The target is the GpW protein: MQTTDELLAEARTAYHRLQIGESAVEVRDSDGSSIRYTAANANMLVRYIKSLEAALEHRIGGPSSIIRFQTSKGLDR

The starting minibinder is: SNNDDKIIVTEKFILSKDENGNPVYEFILTIRRGGRQIKYIFTEPVDKPADDVKAIYQFIAKKIAKAAQ

Predicted complex (target, then binder):
């Protein structure tokens, strides 16, 4: 079972590989499924990274927490 | 308690509009455990096929849900 910290490290490594020139980076799950990240969908990997960072920052302990990732135009900023 | 350890995961993928009226996909992941809840709301521009966006967020949701266990 991966922790949130381990997921974040995995996702950041994947993003780094895209940034240094790999045309596609595959991220696998223990059930045999996988996803391929490319330049065309890299923004979704960035949102995933930001969701994990937000989860670590909020240290969830209350009855309800909402983590919202909203952008229609401003993601690349 | 057995019921308090149960993790309940729900996913919702809808077409919506942003504050400017532009179409967006909205993927909502809710994870409940022991009376606690985390809701992740992802908003994605409609510039890719819905099935491709849904598949990526479903993979992401599975990773997040496993980490919550």
């Amino acid at each position: 079972m991966q922790t949130t910290d381990e997921l974040l490290a995995e996702a950041r490594t994947a993003y780094h590989r895209l940034q240094i020139g790999e045309s596609a980076v595959e991220v696998r799950d223990s059930d045999g499924s996988s996803i391929r990240y490319t330049a065309a969908n890299a923004n979704m990997l960035v949102r995933y990274i930001k969701s994990l960072e937000a989860a670590l920052e909020h240290r969830i302990g209350g009855p309800s927490s909402i983590i919202r990732f909203q952008t229609s135009k401003g993601l690349d900023r | 308690s057995n019921n308090d350890d149960k993790i309940i995961v729900t996913e919702k993928f809808i077409l919506s509009k942003d504050e400017n009226g532009n179409p967006v996909y909205e993927f909502i992941l809710t994870i409940r455990r022991g009376g606690r809840q985390i809701k992740y709301i992802f908003t994605e521009p409609v510039d890719k096929p819905a099935d491709d966006v849904k598949a990526i967020y479903q993979f992401i949701a599975k990773k997040i849900a496993k980490a919550a266990q």

Every structure and binding effect described here, however plausible, is a computed prediction and not a measurement.

What happens with I56F, in the binder's helix? Predicted affinity rises sharply. Isoleucine lies against target I35, N41 and M44; phenylalanine keeps I35 and M44 and trades N41 for Y37. The ring may fill this largely hydrophobic patch better, although contacts also shift elsewhere, with binder R33 and I38 reaching target I60 and R59, respectively. This mutant becomes the best design so far.

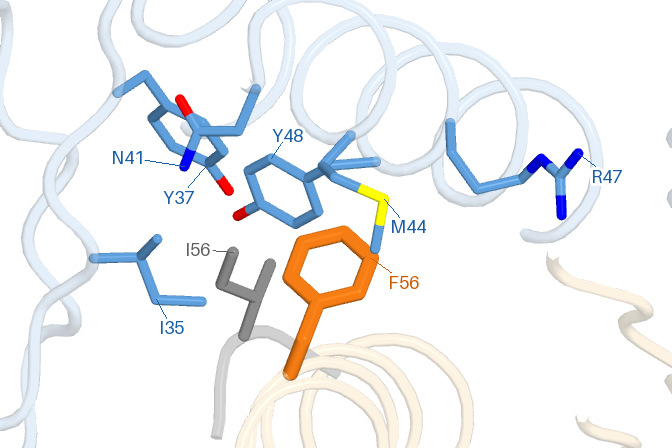
I56F among target I35, Y37 and M44, with the old side chain gray, the new one orange and target residues blue. Here and below, any dashes link polar atoms that lie close in one sampled model; the text counts only contacts that most of the models share.

How does that design take R32Y, K39H, F42P and F59I? Predicted affinity is far lower, and no reliable complex emerges. Binder F42 normally rests on target R47, S51 and F69, and binder F59 on target D29, I35 and Y48. Both rings disappear, and proline may distort the strand that pairs with the target, but no single change is isolated.

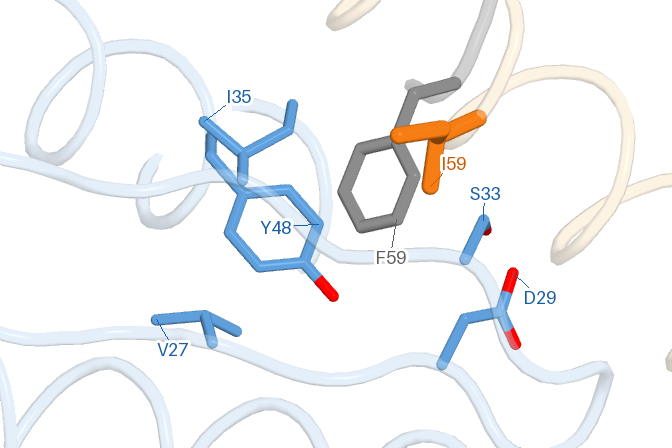
F59I overlaid on the earlier pose, near target D29, I35 and Y48.

What about D18S, I41Q, E44V and A68R? Predicted affinity falls steeply, leaving the binding mode uncertain. Before the changes, binder I41 lies along target R68 and binder E44 forms a salt bridge with target R47. Valine cannot supply that charge pair, which is one possible cause.

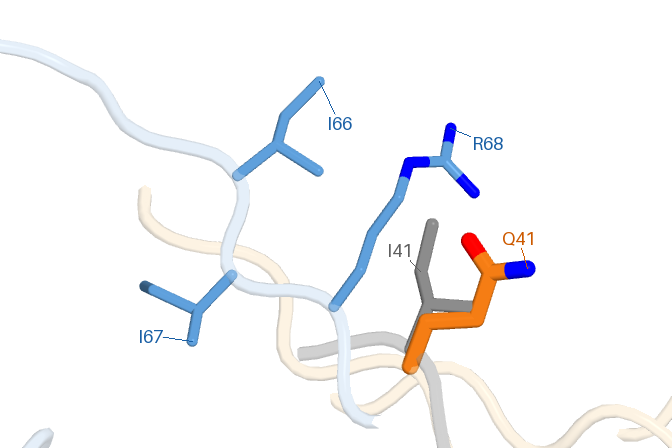
I41Q overlaid on the earlier pose, beside target I66, I67 and R68.

Suppose the helix receives F59V, I60V, I64R and A67E? The set is predicted to be strongly deleterious, and the binder cannot be placed with confidence. The original side chains cover target T4, I35, Y48 and S51, among others. Shrinking two and charging two probably spoils the helix's nonpolar face.

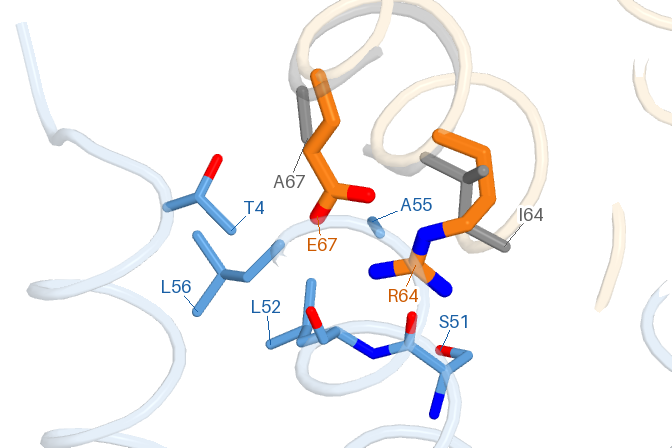
A67E and I64R overlaid on the earlier pose, near target T4, S51 and A55.

Does D52E, earlier in the helix, make a difference? It is predicted to be neutral. Neither acid holds a steady contact with the target, so the extra length seems to offer nothing, and D52 stays.

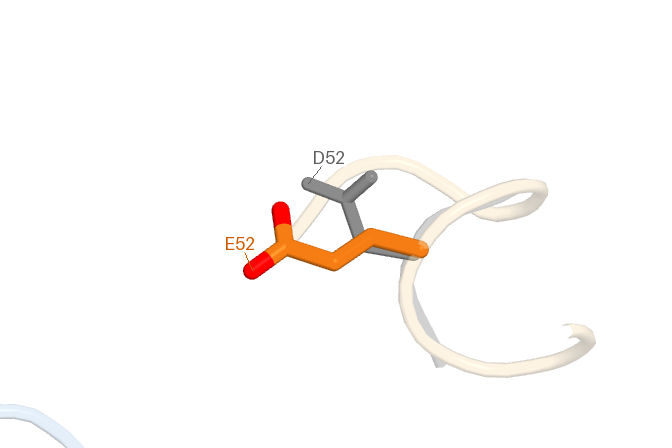
D52E, with no target residue close enough to draw.

And R33V, in the binder's second strand? Predicted affinity is lower. Arginine leans on target I60, whereas valine finds no lasting partner. The binder shifts, gaining some helix contacts while its Q37 and Y40 lose hydrogen bonds to target S64 and A55. The arginine may therefore help seat this end of the interface.

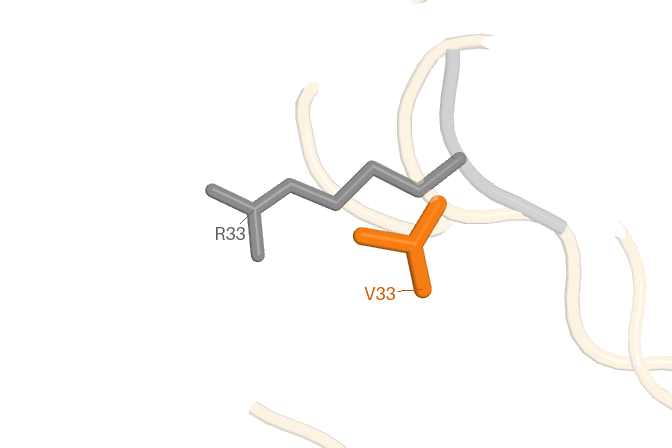
R33V, with the old binder overlaid on the new pose and no target residue close enough to draw.

What does a larger ring, F56W, do? Predicted affinity falls a long way, with no dependable structure of the complex. Phenylalanine fits among target I35, Y37 and M44, and tryptophan is plausibly too bulky for that space.

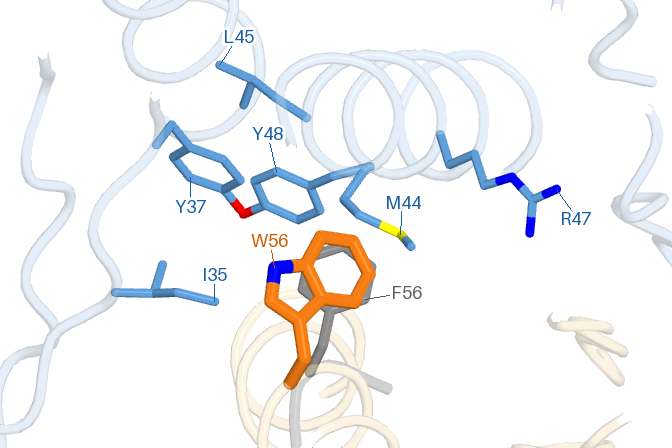
F56W among target I35, Y37, M44 and Y48.

Where do N20Y, R33Y, I41H and T43H lead? To much lower predicted affinity and an unresolved pose. Binder I41 and T43 normally pair through their backbones with the target strand at I67 and F69. Both are beta-branched residues that favor strands, so histidines may weaken the pairing; replacing binder R33, which touches target I60, could also contribute.

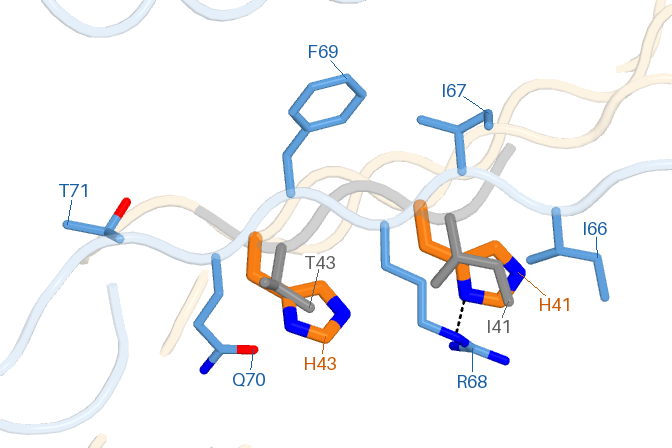
T43H and I41H along target I66 through T71.

How do K48N, Y57M, F59Y and I60N fare? Together they are predicted to be highly deleterious. Binder K48 and Y57 ordinarily touch target M44, with the tyrosine also hydrogen-bonding to target R47, and binder I60 lies on target R47 and Y48. The new contacts cannot be modelled reliably, but a polar asparagine at packed position 60 is a reasonable suspect.

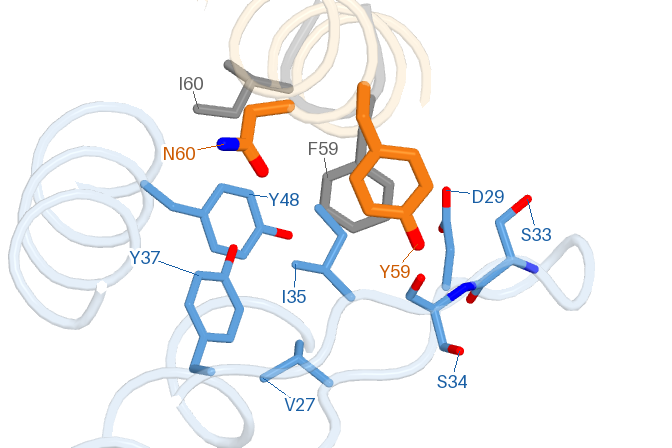
F59Y and I60N near target D29, I35 and Y48.

What if I60N comes with I38Y, F42K and T43Y instead? Predicted affinity is again far lower, with no trustworthy pose. Binder F42 and I60 both sit against target R47, so this mutant removes hydrophobic packing there and may set lysine against a like charge. The larger side chains at 38 and 43 could add to the damage.

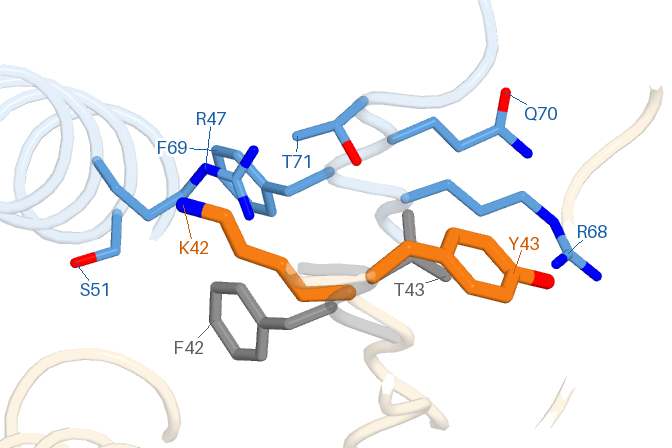
T43Y and F42K overlaid on the earlier pose, near target R47, S51 and F69.

What follows from I38H, Y40F, E44V and Q69S? A large fall in predicted affinity, and no clear docking arrangement. Binder I38 had nestled against target H58, R59 and I60. The mutant also gives up the hydroxyl of binder Y40, a residue that hydrogen-bonds to the target A55 backbone, and the salt bridge to target R47. Any of these may matter.

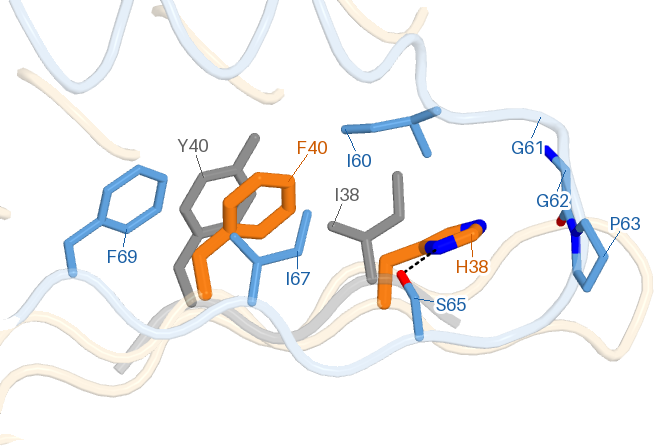
I38H and Y40F near target I60, S65, I67 and F69.

Does the loop change K48R matter? Predicted affinity is about the same. Lysine and arginine both lie on target M44, suggesting that either long side chain serves, and K48 is retained.

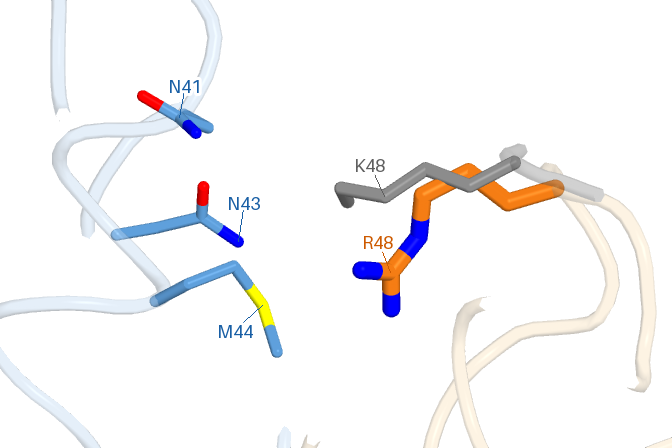
K48R beside target N41, N43 and M44.

What of the same swap in the helix, K63R? It too is predicted to be neutral. Both residues contact target L7 and Y48 and form a salt bridge with target D29. Arginine adds hydrogen bonds to target Y48 and the R28 backbone, but these bring no evident gain, and the change is not kept.

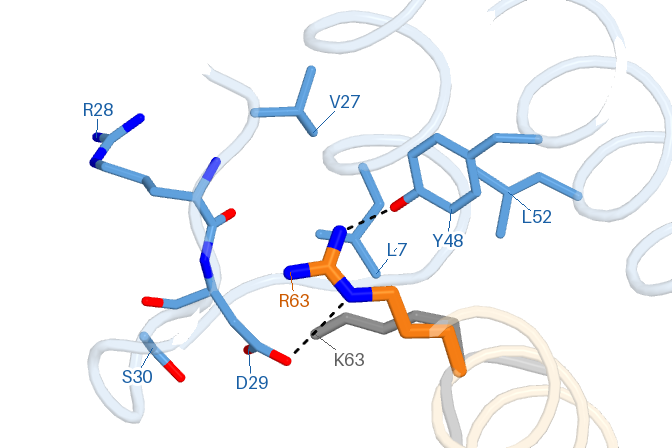
K63R among target L7, R28, D29 and Y48.

How does the design respond to I7M, I31L, Y57M and K63D? Its predicted affinity falls heavily, and the complex is no longer well defined. Binder I7 and I31 only graze the target. Likelier causes are the loss of the tyrosine's hydrogen bond to target R47 and an aspartate that could repel target D29.

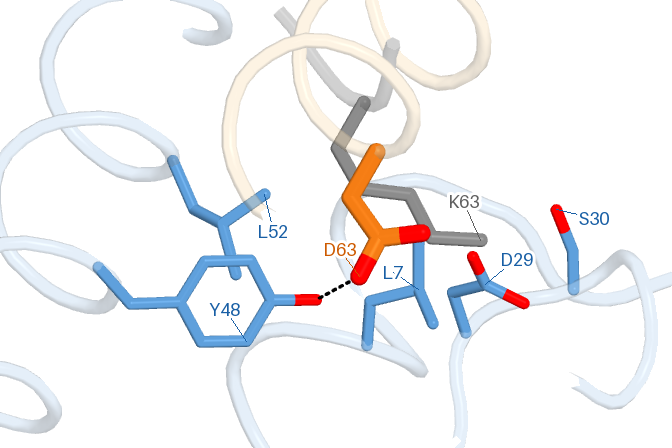
K63D near target L7, D29 and Y48.

What comes of D18N, I38L, Y40F and K48A? Predicted affinity falls. Leucine keeps target H58 but exchanges target R59 and I60 for S65 and I67. Phenylalanine loses the hydrogen bond to target A55, and alanine no longer reaches target M44. This mutant cannot tell us how the cost divides among them.

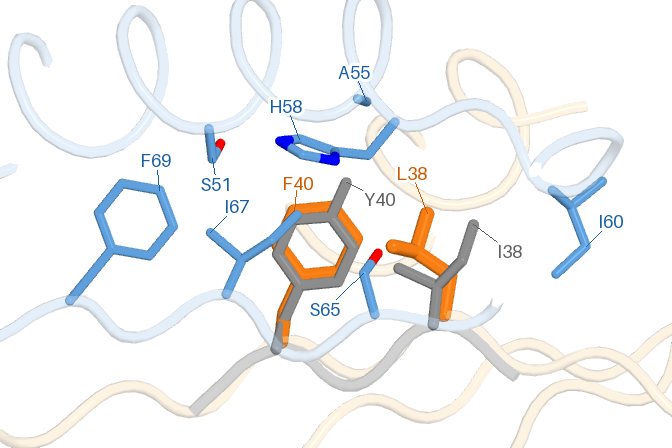
Y40F and I38L near target A55, H58, I67 and F69.

And N22F, in the second strand? It is predicted to be strongly deleterious, with no credible bound pose. The asparagine has no stable contact with the target, so the contacts do not explain this result.

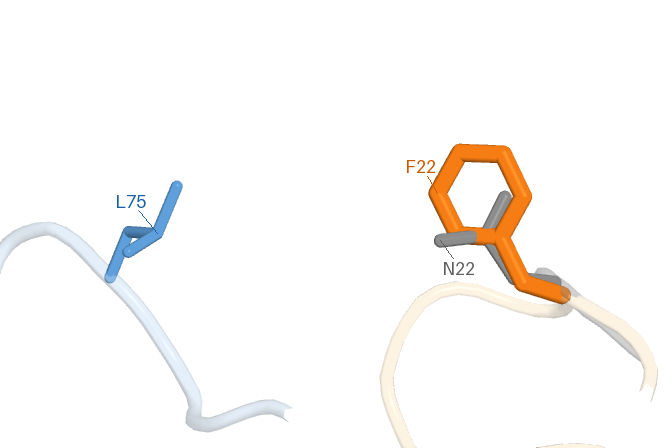
N22F near target L75.

What happens with I7L, G35L, F56I and K63G? Predicted affinity is much higher, and this becomes the best design so far. Both leucines only brush the target, isoleucine gives up target Y37, and glycine loses the lysine's packing and its salt bridge to target D29. Elsewhere, binder R36, I38 and E44 gain contacts with target G61, I67 and N43, respectively, which hardly explains so large a rise. Since position 56 is back to its starting residue, the other three changes jointly account for the advantage over the start.

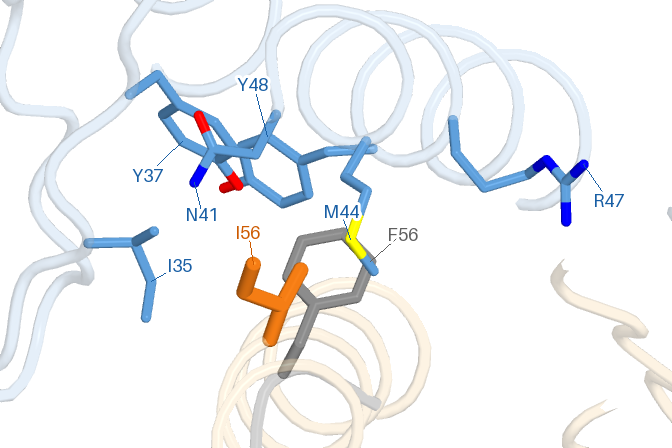
F56I among target I35, Y37 and M44.

How does D52E behave in this new setting? Predicted affinity is essentially unchanged. Glutamate now hydrogen-bonds to target N41, where aspartate has no steady partner, but that bond may do little more than replace one to water. D52 remains.

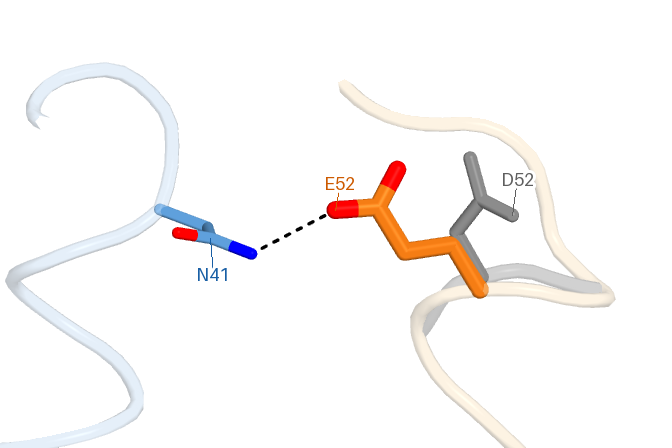
D52E beside target N41.

What does Y40F do on its own? Predicted affinity is lower. Tyrosine here rests on target I67, while phenylalanine also touches target S51, A55 and F69. Other contacts rearrange: binder K66 gains a salt bridge to target D29, while binder K48 and I60 leave target M44 and R47. The tyrosine shows no hydrogen bond in this design, so the contacts do not clearly explain the preference.

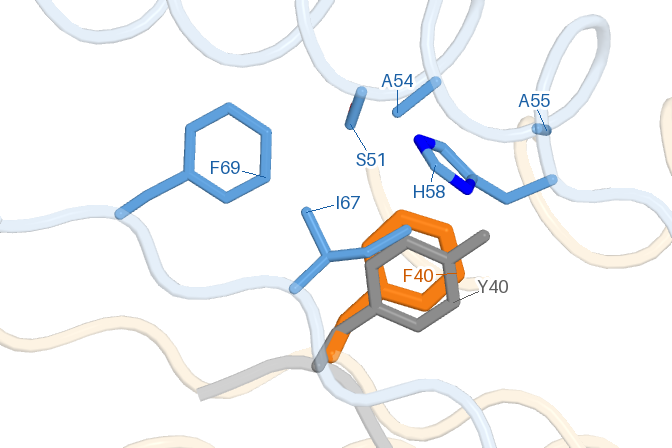
Y40F near target S51, A55, I67 and F69.

The best design overall differs from the start by I7L, G35L and K63G, and its predicted affinity is far higher: SNNDDKLIVTEKFILSKDENGNPVYEFILTIRRGLRQIKYIFTEPVDKPADDVKAIYQFIAKGIAKAAQ

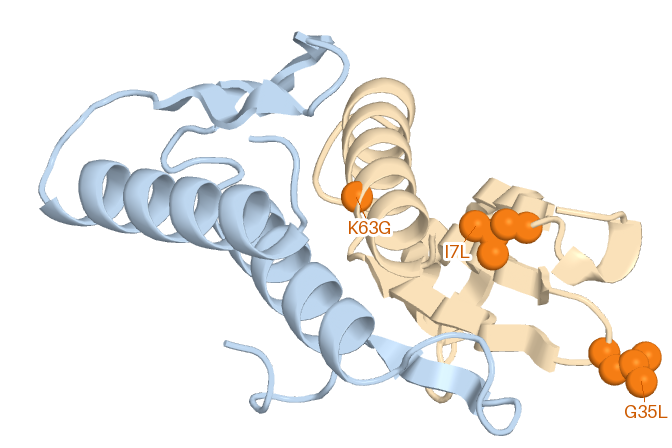
The final complex, with the target pale blue, the binder pale orange and side chains that differ from the start as orange spheres.

What, then, does this target want? The predictions favor a binder strand, Q37 to T43, whose backbone pairs with target S65, I67 and F69. Along it they favor hydrophobic I38, I41 and F42 and tyrosine over phenylalanine at 40, with acidic E44 facing target R47 and the long R33 reaching target I60. In the binder's helix they favor a nonpolar and aromatic face at 56, 57, 59, 60 and 64, covering target I35, M44, R47, Y48 and S51. Many of these preferences rest on grouped changes and remain tentative.

At binder position 56, phenylalanine is predicted to beat isoleucine as a lone change, although the best design carries isoleucine. Position 63 accepts lysine or arginine, and glycine alongside L7 and L35. The predictions argue against F56W, R33V, Y40F and N22F individually, and against combinations that put proline in the pairing strand, polar or charged residues on the packed face, valine at 44 or an acid near target D29.